Reading a nanobody interface on a histone acetyltransferase

The surface this nanobody covers is a largely helical patch where tyrosines and aliphatic side chains lie among charged residues. It belongs to a histone acetyltransferase from Rhabditida, and the sequence shown may be just one domain of that protein.

Target: MTFDIVGSLPTPDPPALSKPWHQSVNKDLRNHIVGKIVKEIFPSIDSAAMQDQRIKDLILYARKVEKERFETASDKEEYYYLLAEHIYKIRKYLQEKKNRRLEQSQRSGDDPSLPSL

Starting nanobody: DVQLVESGGGVVQPGGSLRLSCVASGYISSFAVVGWYRQAPGKEREKVAHIFSDGSTTYADSAKGRFTISRDESKNTVYLQMNSLRPEDTAAYYCRAVGSDNLDIYWGQGTLVTVSS

The two are predicted to dock like this:
């Protein structure tokens, strides 16, 4: 049974100023998106990890990202597009970090597993 | 890889109709939102209509009552039925979507609609 982070998330904060389109987005959808952001950064999250302060900080970051877009967007379609843009930036950053780590491993003389056959 | 391909554009007389199609190719299972945008020469790109995964729709004021967005899930296709066309509807029409699972943004390359007598 895979860990469902969404069920472990607190209720999202309400927006500072409500907009009419907010009624078409319930709290479960908002938490689902927060969960996707968290899993983008830490895919192997489990119930034990929820007690780690670094994971708590990640969840707060993800909530801030979601809430800012929920408040900024003028409609539901823009909300999705703003979130998608941010997730793309996260993926790009993580891929660059992964590439840098692989370069360091190769320079250290380790026998890293590389995709080549 | 997911690609969006628009079709159905063309030249039509005022008062005529066209149906645009946006076909998704690749292995994406569903979209959170799919929308149509248009850009007339010398103007900014503007929203036309959107359809969400729950079937709800939104329309720009310029499209209400004349255009209908719909989808056929079995064909991974979203349609824009454009009726009562006017010269000011002349533009390049673009399909844009967000994938439900990956929250990636996809754009089509556009299809041209010309309304002239």
């Amino acid at each position: 049974m895979t860990f469902d982070i969404v069920g472990s998330l607190p209720t999202p904060d309400p927006p500072a100023l409500s907009k009419p389109w907010h009624q078409s987005v319930n709290k479960d959808l908002r938490n689902h998106i927060v969960g996707k952001i968290v899993k983008e950064i830490f895919p192997s999250i489990d119930s034990a990890a929820m007690q780690d302060q670094r994971i708590k900080d990640l969840i707060l970051y993800a909530r801030k990202v979601e809430k800012e877009r929920f408040e900024t967007a003028s409609d539901k379609e823009e909300y999705y597009y703003l979130l998608a843009e941010h997730i793309y930036k996260i993926r790009k950053y993580l891929q660059e970090k992964k590439n840098r780590r692989l370069e360091q491993s190769q320079r250290s003389g380790d026998d890293p597993s590389l995709p080549s056959l | 890889d997911v690609q969006l391909v628009e079709s159905g554009g063309g030249v039509v007389q005022p008062g005529g109709s066209l149906r645009l199609s946006c076909v998704a190719s690749g292995y994406i299972s569903s979209f959170a939102v799919v929308g149509w945008y248009r850009q007339a020469p010398g103007k900014e790109r503007e929203k036309v209509a959107h359809i969400f995964s729950d079937g709800s729709t939104t329309y720009a004021d310029s499209a209400k009552g004349r255009f209908t967005i719909s989808r056929d899930e079995s064909k991974n296709t979203v349609y824009l039925q454009m009726n009562s066309l006017r010269p000011e509807d002349t533009a390049a029409y673009y399909c844009r979507a967000v994938g439900s699972d990956n929250l990636d943004i996809y754009w089509g390359q556009g299809t041209l609609v010309t309304v002239s007598s």

Numbering runs sequentially along each chain, without an antibody scheme. At the start, the binder's CDR1 lies against target Y80, its CDR2 meets target K76, E77 and Y80, and its CDR3 spans target K36 and the stretch from Y80 to R91. Every structure here is computed, and the effect of each substitution is inferred from the predicted interface, not measured.

Substitutions are always in the binder. Each design is made from, and compared with, the parent sequence, meaning the best one so far.

1. R96Y changes a CDR3 arginine that rests against target Y81, makes a backbone hydrogen bond to it and forms a salt bridge with target E85. As long as R96Y is included, the binder is predicted to underperform the parent sequence. The complex cannot be modelled reliably, so the new contacts are unknown. A rigid, neutral ring may be a poor stand-in for a long, flexible cation here.

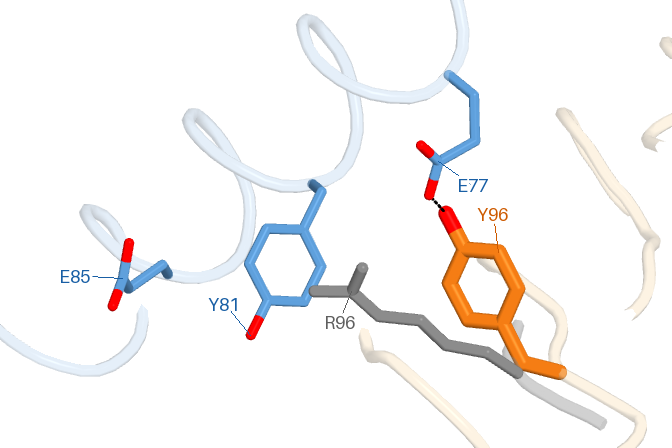
R96Y beside target E77, Y81 and E85, with the old side chain gray, the new one orange and target residues blue. Throughout, dashed lines are the polar contacts of just the one model drawn; the text follows the consensus of the predictions, so the two can differ.

2. V98Y enlarges a CDR3 valine that nestles among target Y80, Y81 and A84. With V98Y, predicted binding comes out weaker than for the parent sequence. No dependable binding geometry emerges; a plausible reason is that the space beside the target's tyrosines is too tight for another ring.

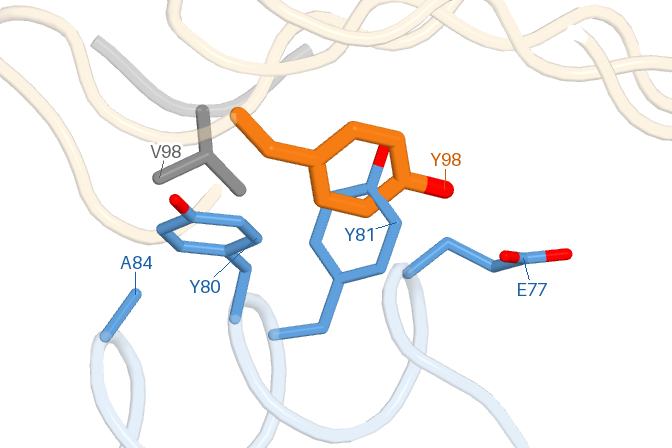
V98Y laid onto the parent's pose, with target E77, Y80, Y81 and A84.

3. H50D replaces a CDR2 histidine that leans against target E77. In silico, H50D should lower affinity for the target. The binder's placement becomes uncertain. Aspartate is shorter than histidine and would bring negative charge toward a glutamate, and either could hurt.

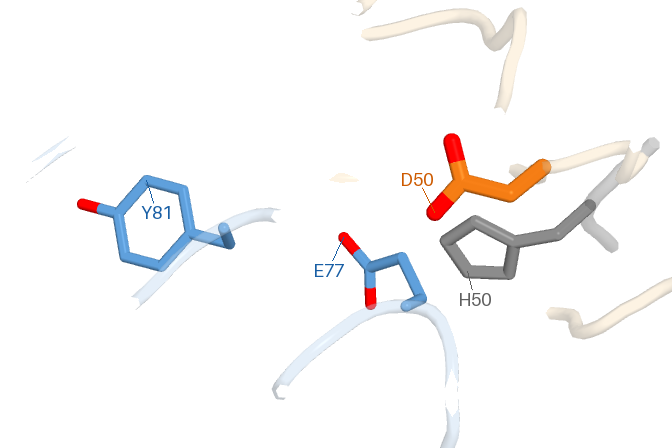
H50D with target E77 and Y81.

4. S53L alters a CDR2 serine that has no consistent contact with the target. Under S53L, modelled binding is better, and this design becomes the parent sequence. The leucine makes no consistent contact either. Elsewhere, binder D101 gains a salt bridge to target K36, while binder V33 loses touch with target Y81, binder L103 with target K36, and binder R96 gives up its salt bridge to target E85. These shifts do not readily explain the gain, which may be an indirect effect on loop shape.

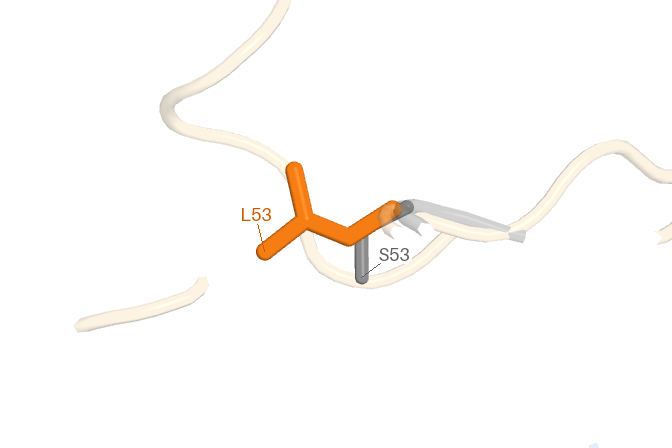
S53L, with no target residue near enough to draw.

5. R96L+A97G+I105L changes CDR3 where it faces target Y81. Binder R96 lies against that tyrosine and makes a backbone hydrogen bond to it, A97 grazes it, and I105 touches both it and target A84. As long as this set is included, the binder is expected to fall far short of the parent sequence. No trustworthy complex results. Lost charge, a looser backbone at the glycine and altered branching could each contribute.

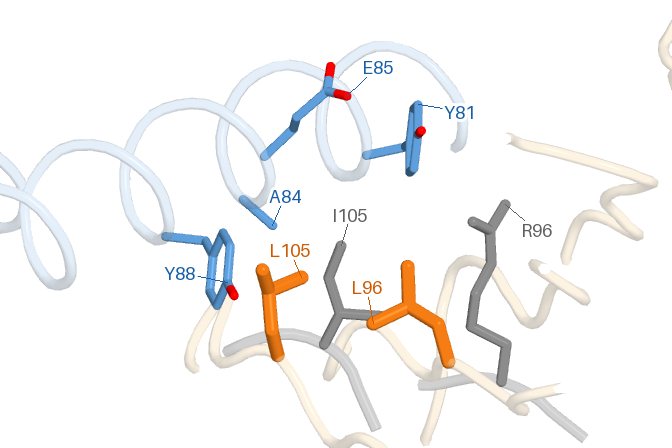
I105L and R96L with target Y81, A84, E85 and Y88.

6. F52L removes a CDR2 aromatic ring that sits against target K76, E77 and Y80. With F52L, computed binding comes out weaker than for the parent sequence. Leucine still reaches target K76 and Y80, but not E77. Binder V33 picks up target E77 and Y81, binder R96 regains its salt bridge to target E85, and binder I105 loses target Y81. The broad, flat ring probably covers this spot better than a branched chain does.

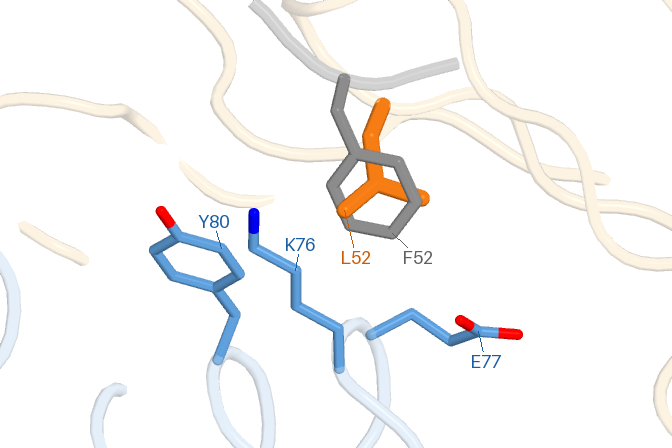
F52L with target K76, E77 and Y80.

7. H50N puts a neutral amide in place of the histidine next to target E77. In silico, H50N should reduce affinity. Asparagine keeps that contact, and binder V33 gains one with target Y81, so the contacts alone do not explain the drop. Since aspartate and asparagine both fall short, charge repulsion cannot be the whole story; the size or shape of the histidine ring probably matters.

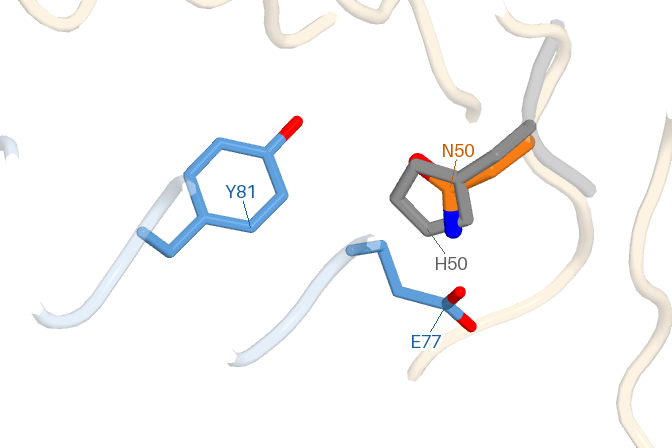
H50N with target E77 and Y81.

8. D104R reverses the charge of a CDR3 aspartate that forms a salt bridge with target R91. Under D104R, predicted binding is much better, and the substitution joins S53L in the parent sequence. The new arginine lies against target R91 despite their like charges, and binder L103 regains contact with target K36. Arginines can stack through their flat guanidinium groups, which may be what happens here, although the contacts do not establish it. Charge pairing alone would have suggested the opposite result.

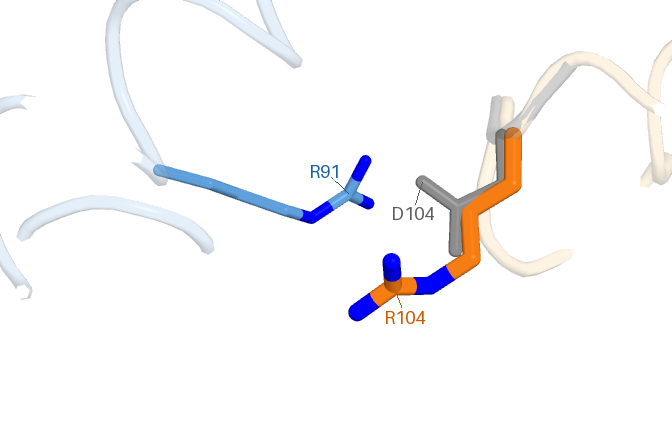
D104R with target R91.

9. D101S+N102D+R104I reworks the middle of CDR3. Binder D101 and N102 make backbone hydrogen bonds to target K36 and R91 respectively, and binder R104 lies against R91. As long as these substitutions are included, the binder is predicted to trail the parent sequence. Both backbone bonds survive, isoleucine still touches target R91, and binder V98 gains contact with target Y80. With so much retained, the contacts offer no clear cause, and no single substitution can be blamed.

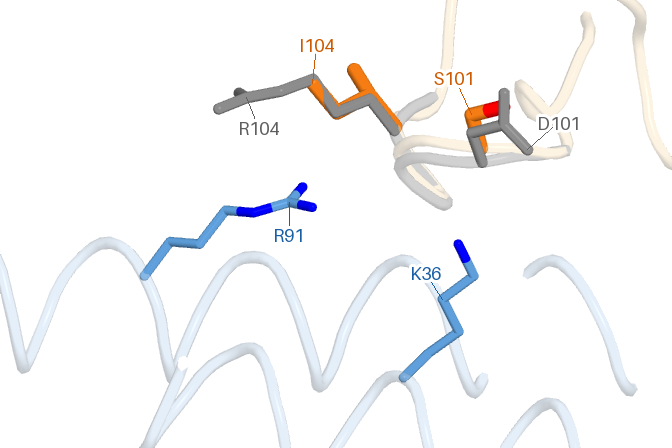
R104I and D101S with target K36 and R91.

10. V33R+L103V+I105L changes hydrophobic residues in CDR1 and CDR3. Binder V33 touches target Y80, L103 touches target K36 and I87, and I105 touches target Y81 and A84. With this combination, modelled binding comes out far weaker than for the parent sequence. The binder's position is unresolved. Arginine may crowd target Y80, or the reshaped aliphatic residues may fit the helix poorly.

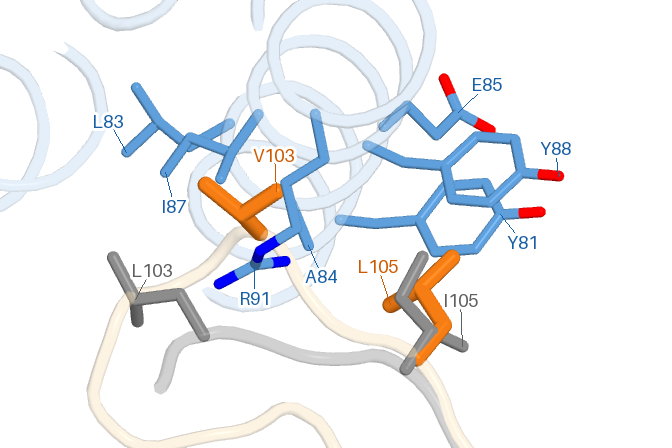
L103V and I105L laid onto the parent's pose, with target Y81, L83, A84, I87 and R91 among the residues drawn.

11. D101W puts a large aromatic residue in place of the aspartate that makes a backbone hydrogen bond to target K36. In silico, D101W should weaken binding. The bond persists, but tryptophan finds no new partner. Serine in design 9 also kept this bond in a design predicted to be weaker, which suggests that the acidic side chain adds something near the target's lysine.

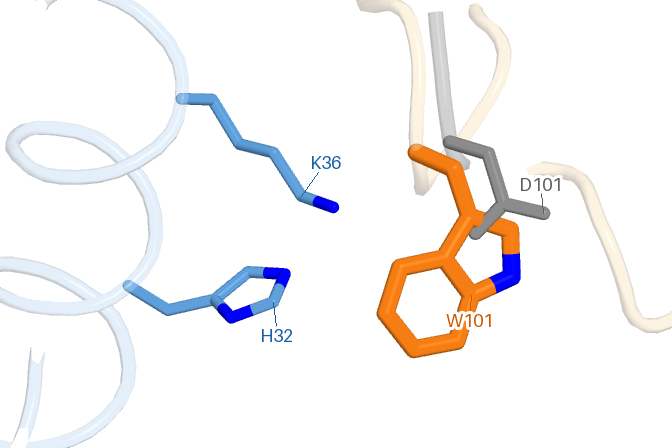
D101W with target H32 and K36.

12. S100N+N102T+L103I makes conservative changes in CDR3. Binder S100 only brushes target K36, N102 makes a backbone hydrogen bond to target R91, and L103 contacts target K36 and I87. Under this set, computed binding is better, and all three substitutions pass into the parent sequence. Binder N100 hydrogen-bonds to target H32, including a backbone bond, T102 keeps the bond to target R91, and I103 adds target L83 and A84 to the leucine's partners. Framework Y37 of the binder gains a hydrogen bond to target Y81, and binder V98 trades target A84 for Y80. New polar bonds and fuller hydrophobic contact probably help, though the credit belongs to the group.

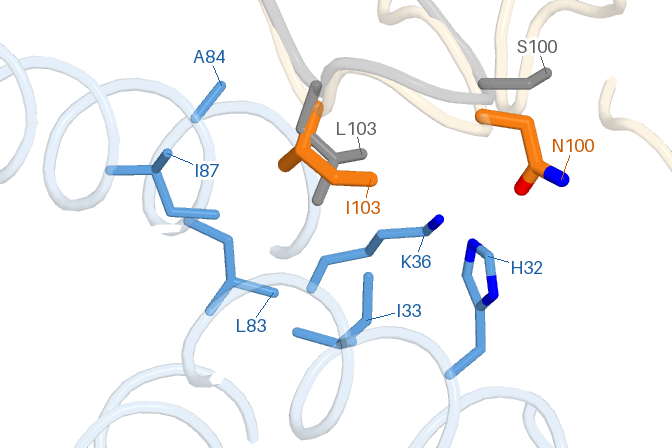
L103I and S100N with target H32, I33, K36, L83, A84 and I87.

13. V98A+I103L+I105V trims or reshapes aliphatic residues of CDR3. Binder V98 contacts target Y80 and Y81, I103 contacts target K36, L83, A84 and I87, and I105 contacts target Y81 and A84. As long as this trio is included, the binder is expected to perform far below the parent sequence. The alanine and valine each keep only target Y81, and the leucine only target A84 and I87. Binder V33 gains target Y81, but binder Y37 loses its hydrogen bond to that residue and binder N100 its backbone bond to target H32. The likely cost is a looser fit along the helix.

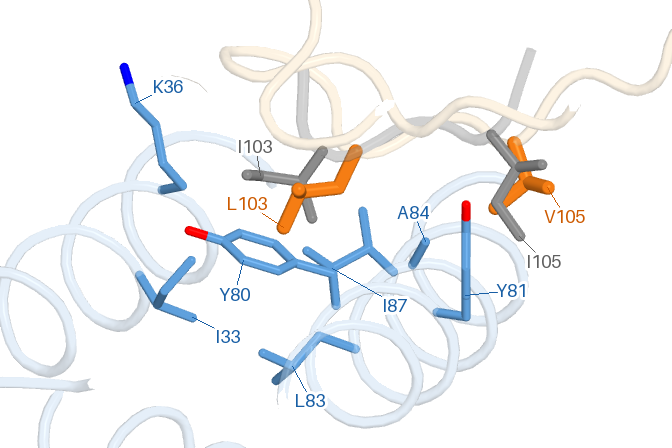
I103L and I105V with target K36, Y81, L83, A84 and I87 among the residues drawn.

14. N100S+T102N+R104D restores starting residues where binder N100 hydrogen-bonds to target H32, T102 makes a backbone bond to target R91, and R104 lies against R91. With these reversions, predicted binding comes out much weaker than for the parent sequence. Serine merely skims target H32, asparagine has no lasting contact, and aspartate re-forms the salt bridge to target R91. Binder R96 gains a backbone bond to target Y81, while binder Y37 loses its bond to that tyrosine and binder D101 its salt bridge to target K36. The result agrees with design 8, although the other reversions may share the cost.

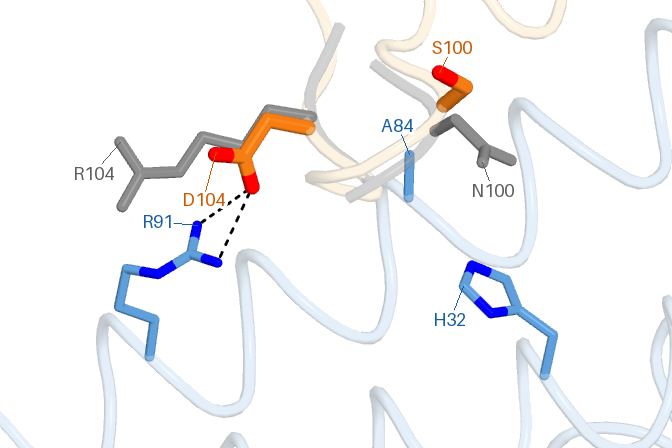
R104D and N100S with target H32, A84 and R91.

15. F52Y+N100Q+I105D changes widely spaced contacts. Binder F52 lies against target K76, E77 and Y80, N100 hydrogen-bonds to target H32, and I105 touches target Y81 and A84. In silico, the combination should lower affinity sharply. No credible arrangement of the complex is found. A carboxylate on a hydrophobic patch is a natural suspect, but the added hydroxyl and longer amide cannot be cleared.

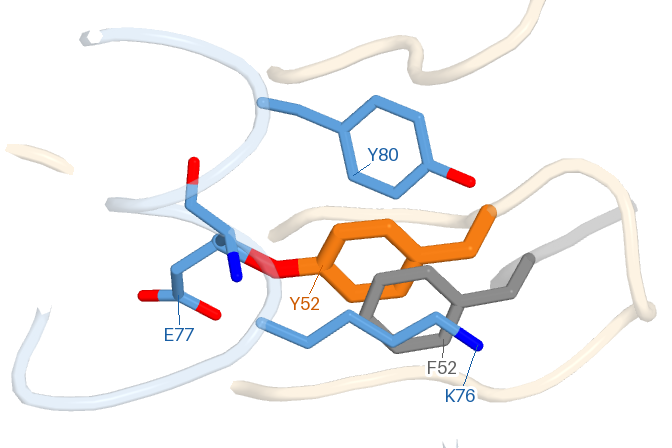
F52Y with target K76, E77 and Y80.

16. G99R adds a long, charged side chain at a CDR3 glycine with no regular target contact. Under G99R, modelled binding is worse. The arginine finds no regular partner, and the binder loses the Y37 hydrogen bond to target Y81, the D101 salt bridge to target K36 and the T102 backbone bond to target R91. Glycine may permit a loop shape that positions those residues.

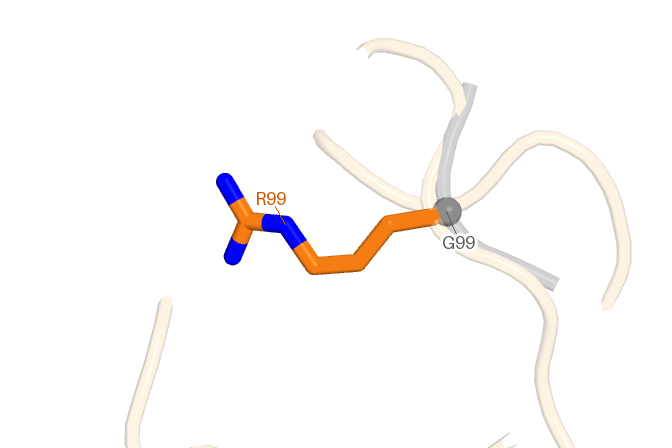
G99R, with no target residue near enough to draw.

17. V33T+D54F+I105L alters each CDR. Binder V33 touches target Y80, D54 forms a salt bridge with target K76, and I105 touches target Y81 and A84. As long as these changes are included, the binder is predicted to lag far behind the parent sequence. The modelled complex is too uncertain to read. Phenylalanine cannot form the salt bridge, and threonine adds polarity beside an aromatic ring. I105L also appears in designs 5 and 10, but never alone, so its role stays unproven.

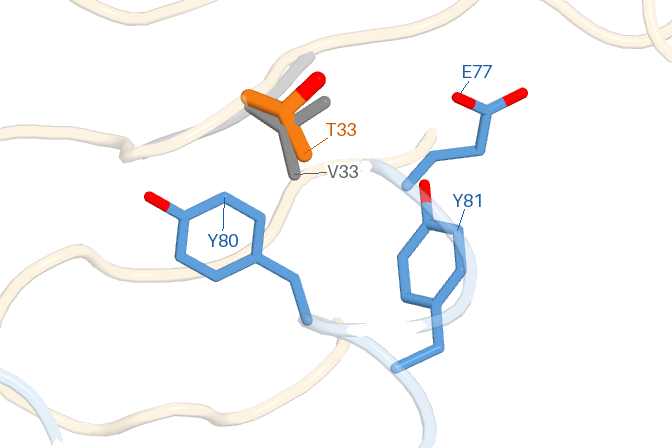
V33T laid onto the parent's pose, with target E77, Y80 and Y81.

18. S56Y+N100Y+R104K changes a CDR2 serine that grazes target K76, the asparagine bonded to target H32, and the arginine against target R91. With this set, computed binding comes out far weaker than for the parent sequence. The binder cannot be placed with confidence. The tyrosines may be too bulky, and lysine keeps arginine's charge without its flat end group, but these effects cannot be separated.

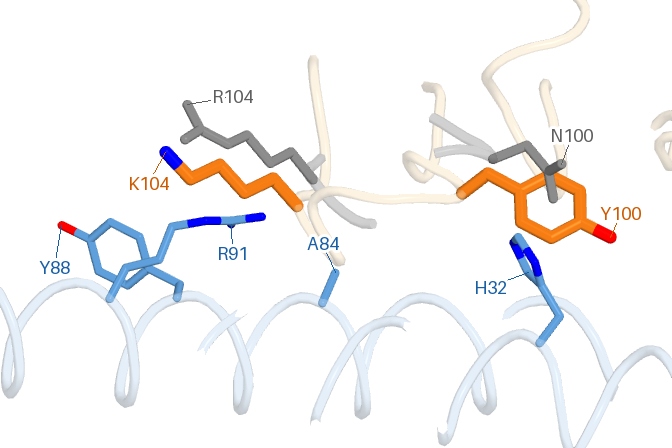
N100Y and R104K laid onto the parent's pose, with target H32, A84, Y88 and R91.

19. I105V shortens the isoleucine that contacts target Y81 and A84. In silico, I105V should leave affinity about unchanged, and the parent sequence is kept. Valine touches both residues only lightly. Close contact here thus seems dispensable in this background, and I105V by itself is unlikely to explain the large predicted loss in design 13.

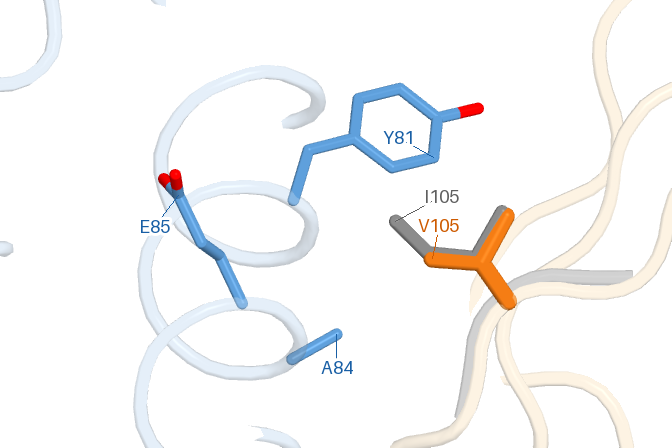
I105V with target Y81, A84 and E85.

The best sequence overall is design 12, which carries S53L+S100N+N102T+L103I+D104R. It is predicted to bind far better than the starting nanobody, and its interface is modelled with confidence.

Final nanobody: DVQLVESGGGVVQPGGSLRLSCVASGYISSFAVVGWYRQAPGKEREKVAHIFLDGSTTYADSAKGRFTISRDESKNTVYLQMNSLRPEDTAAYYCRAVGNDTIRIYWGQGTLVTVSS

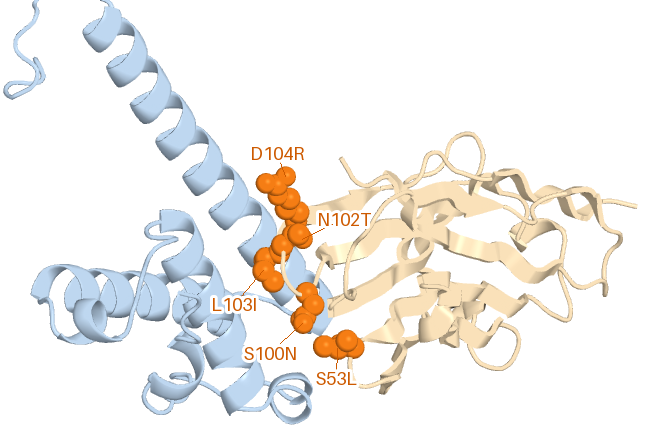
The final complex, with the target pale blue, the binder pale orange and side chains that differ from the start as orange spheres.

On the target's helical face around Y80, Y81, L83, A84 and I87, the predictions favor compact hydrophobic side chains: the binder's V33, V98, I103 and either isoleucine or valine at 105. Binder R96 and framework Y37 complete the contact with target Y81. Near target K76 and E77, they favor the rings of binder H50 and F52 over the smaller replacements tried. The final model also pairs binder D54 with target K76 and binder K47 with target D75 and E77, though neither residue is tested alone.

Along CDR3, the predictions favor aspartate at 101 facing target K36 and, most strongly, arginine over aspartate at 104 beside target R91. Asparagine at 100, bonded to target H32, and threonine at 102 are supported only as a group with I103. Away from direct contact, binder L53 and G99 are preferred, perhaps for loop shape.

The predictions argue against large aromatics at binder positions 96, 98 and 101, arginine at 99, and changing several hydrophobic contacts at once. They also caution against keeping a salt bridge on principle, since the best design does without the starting ones to target E85 and R91.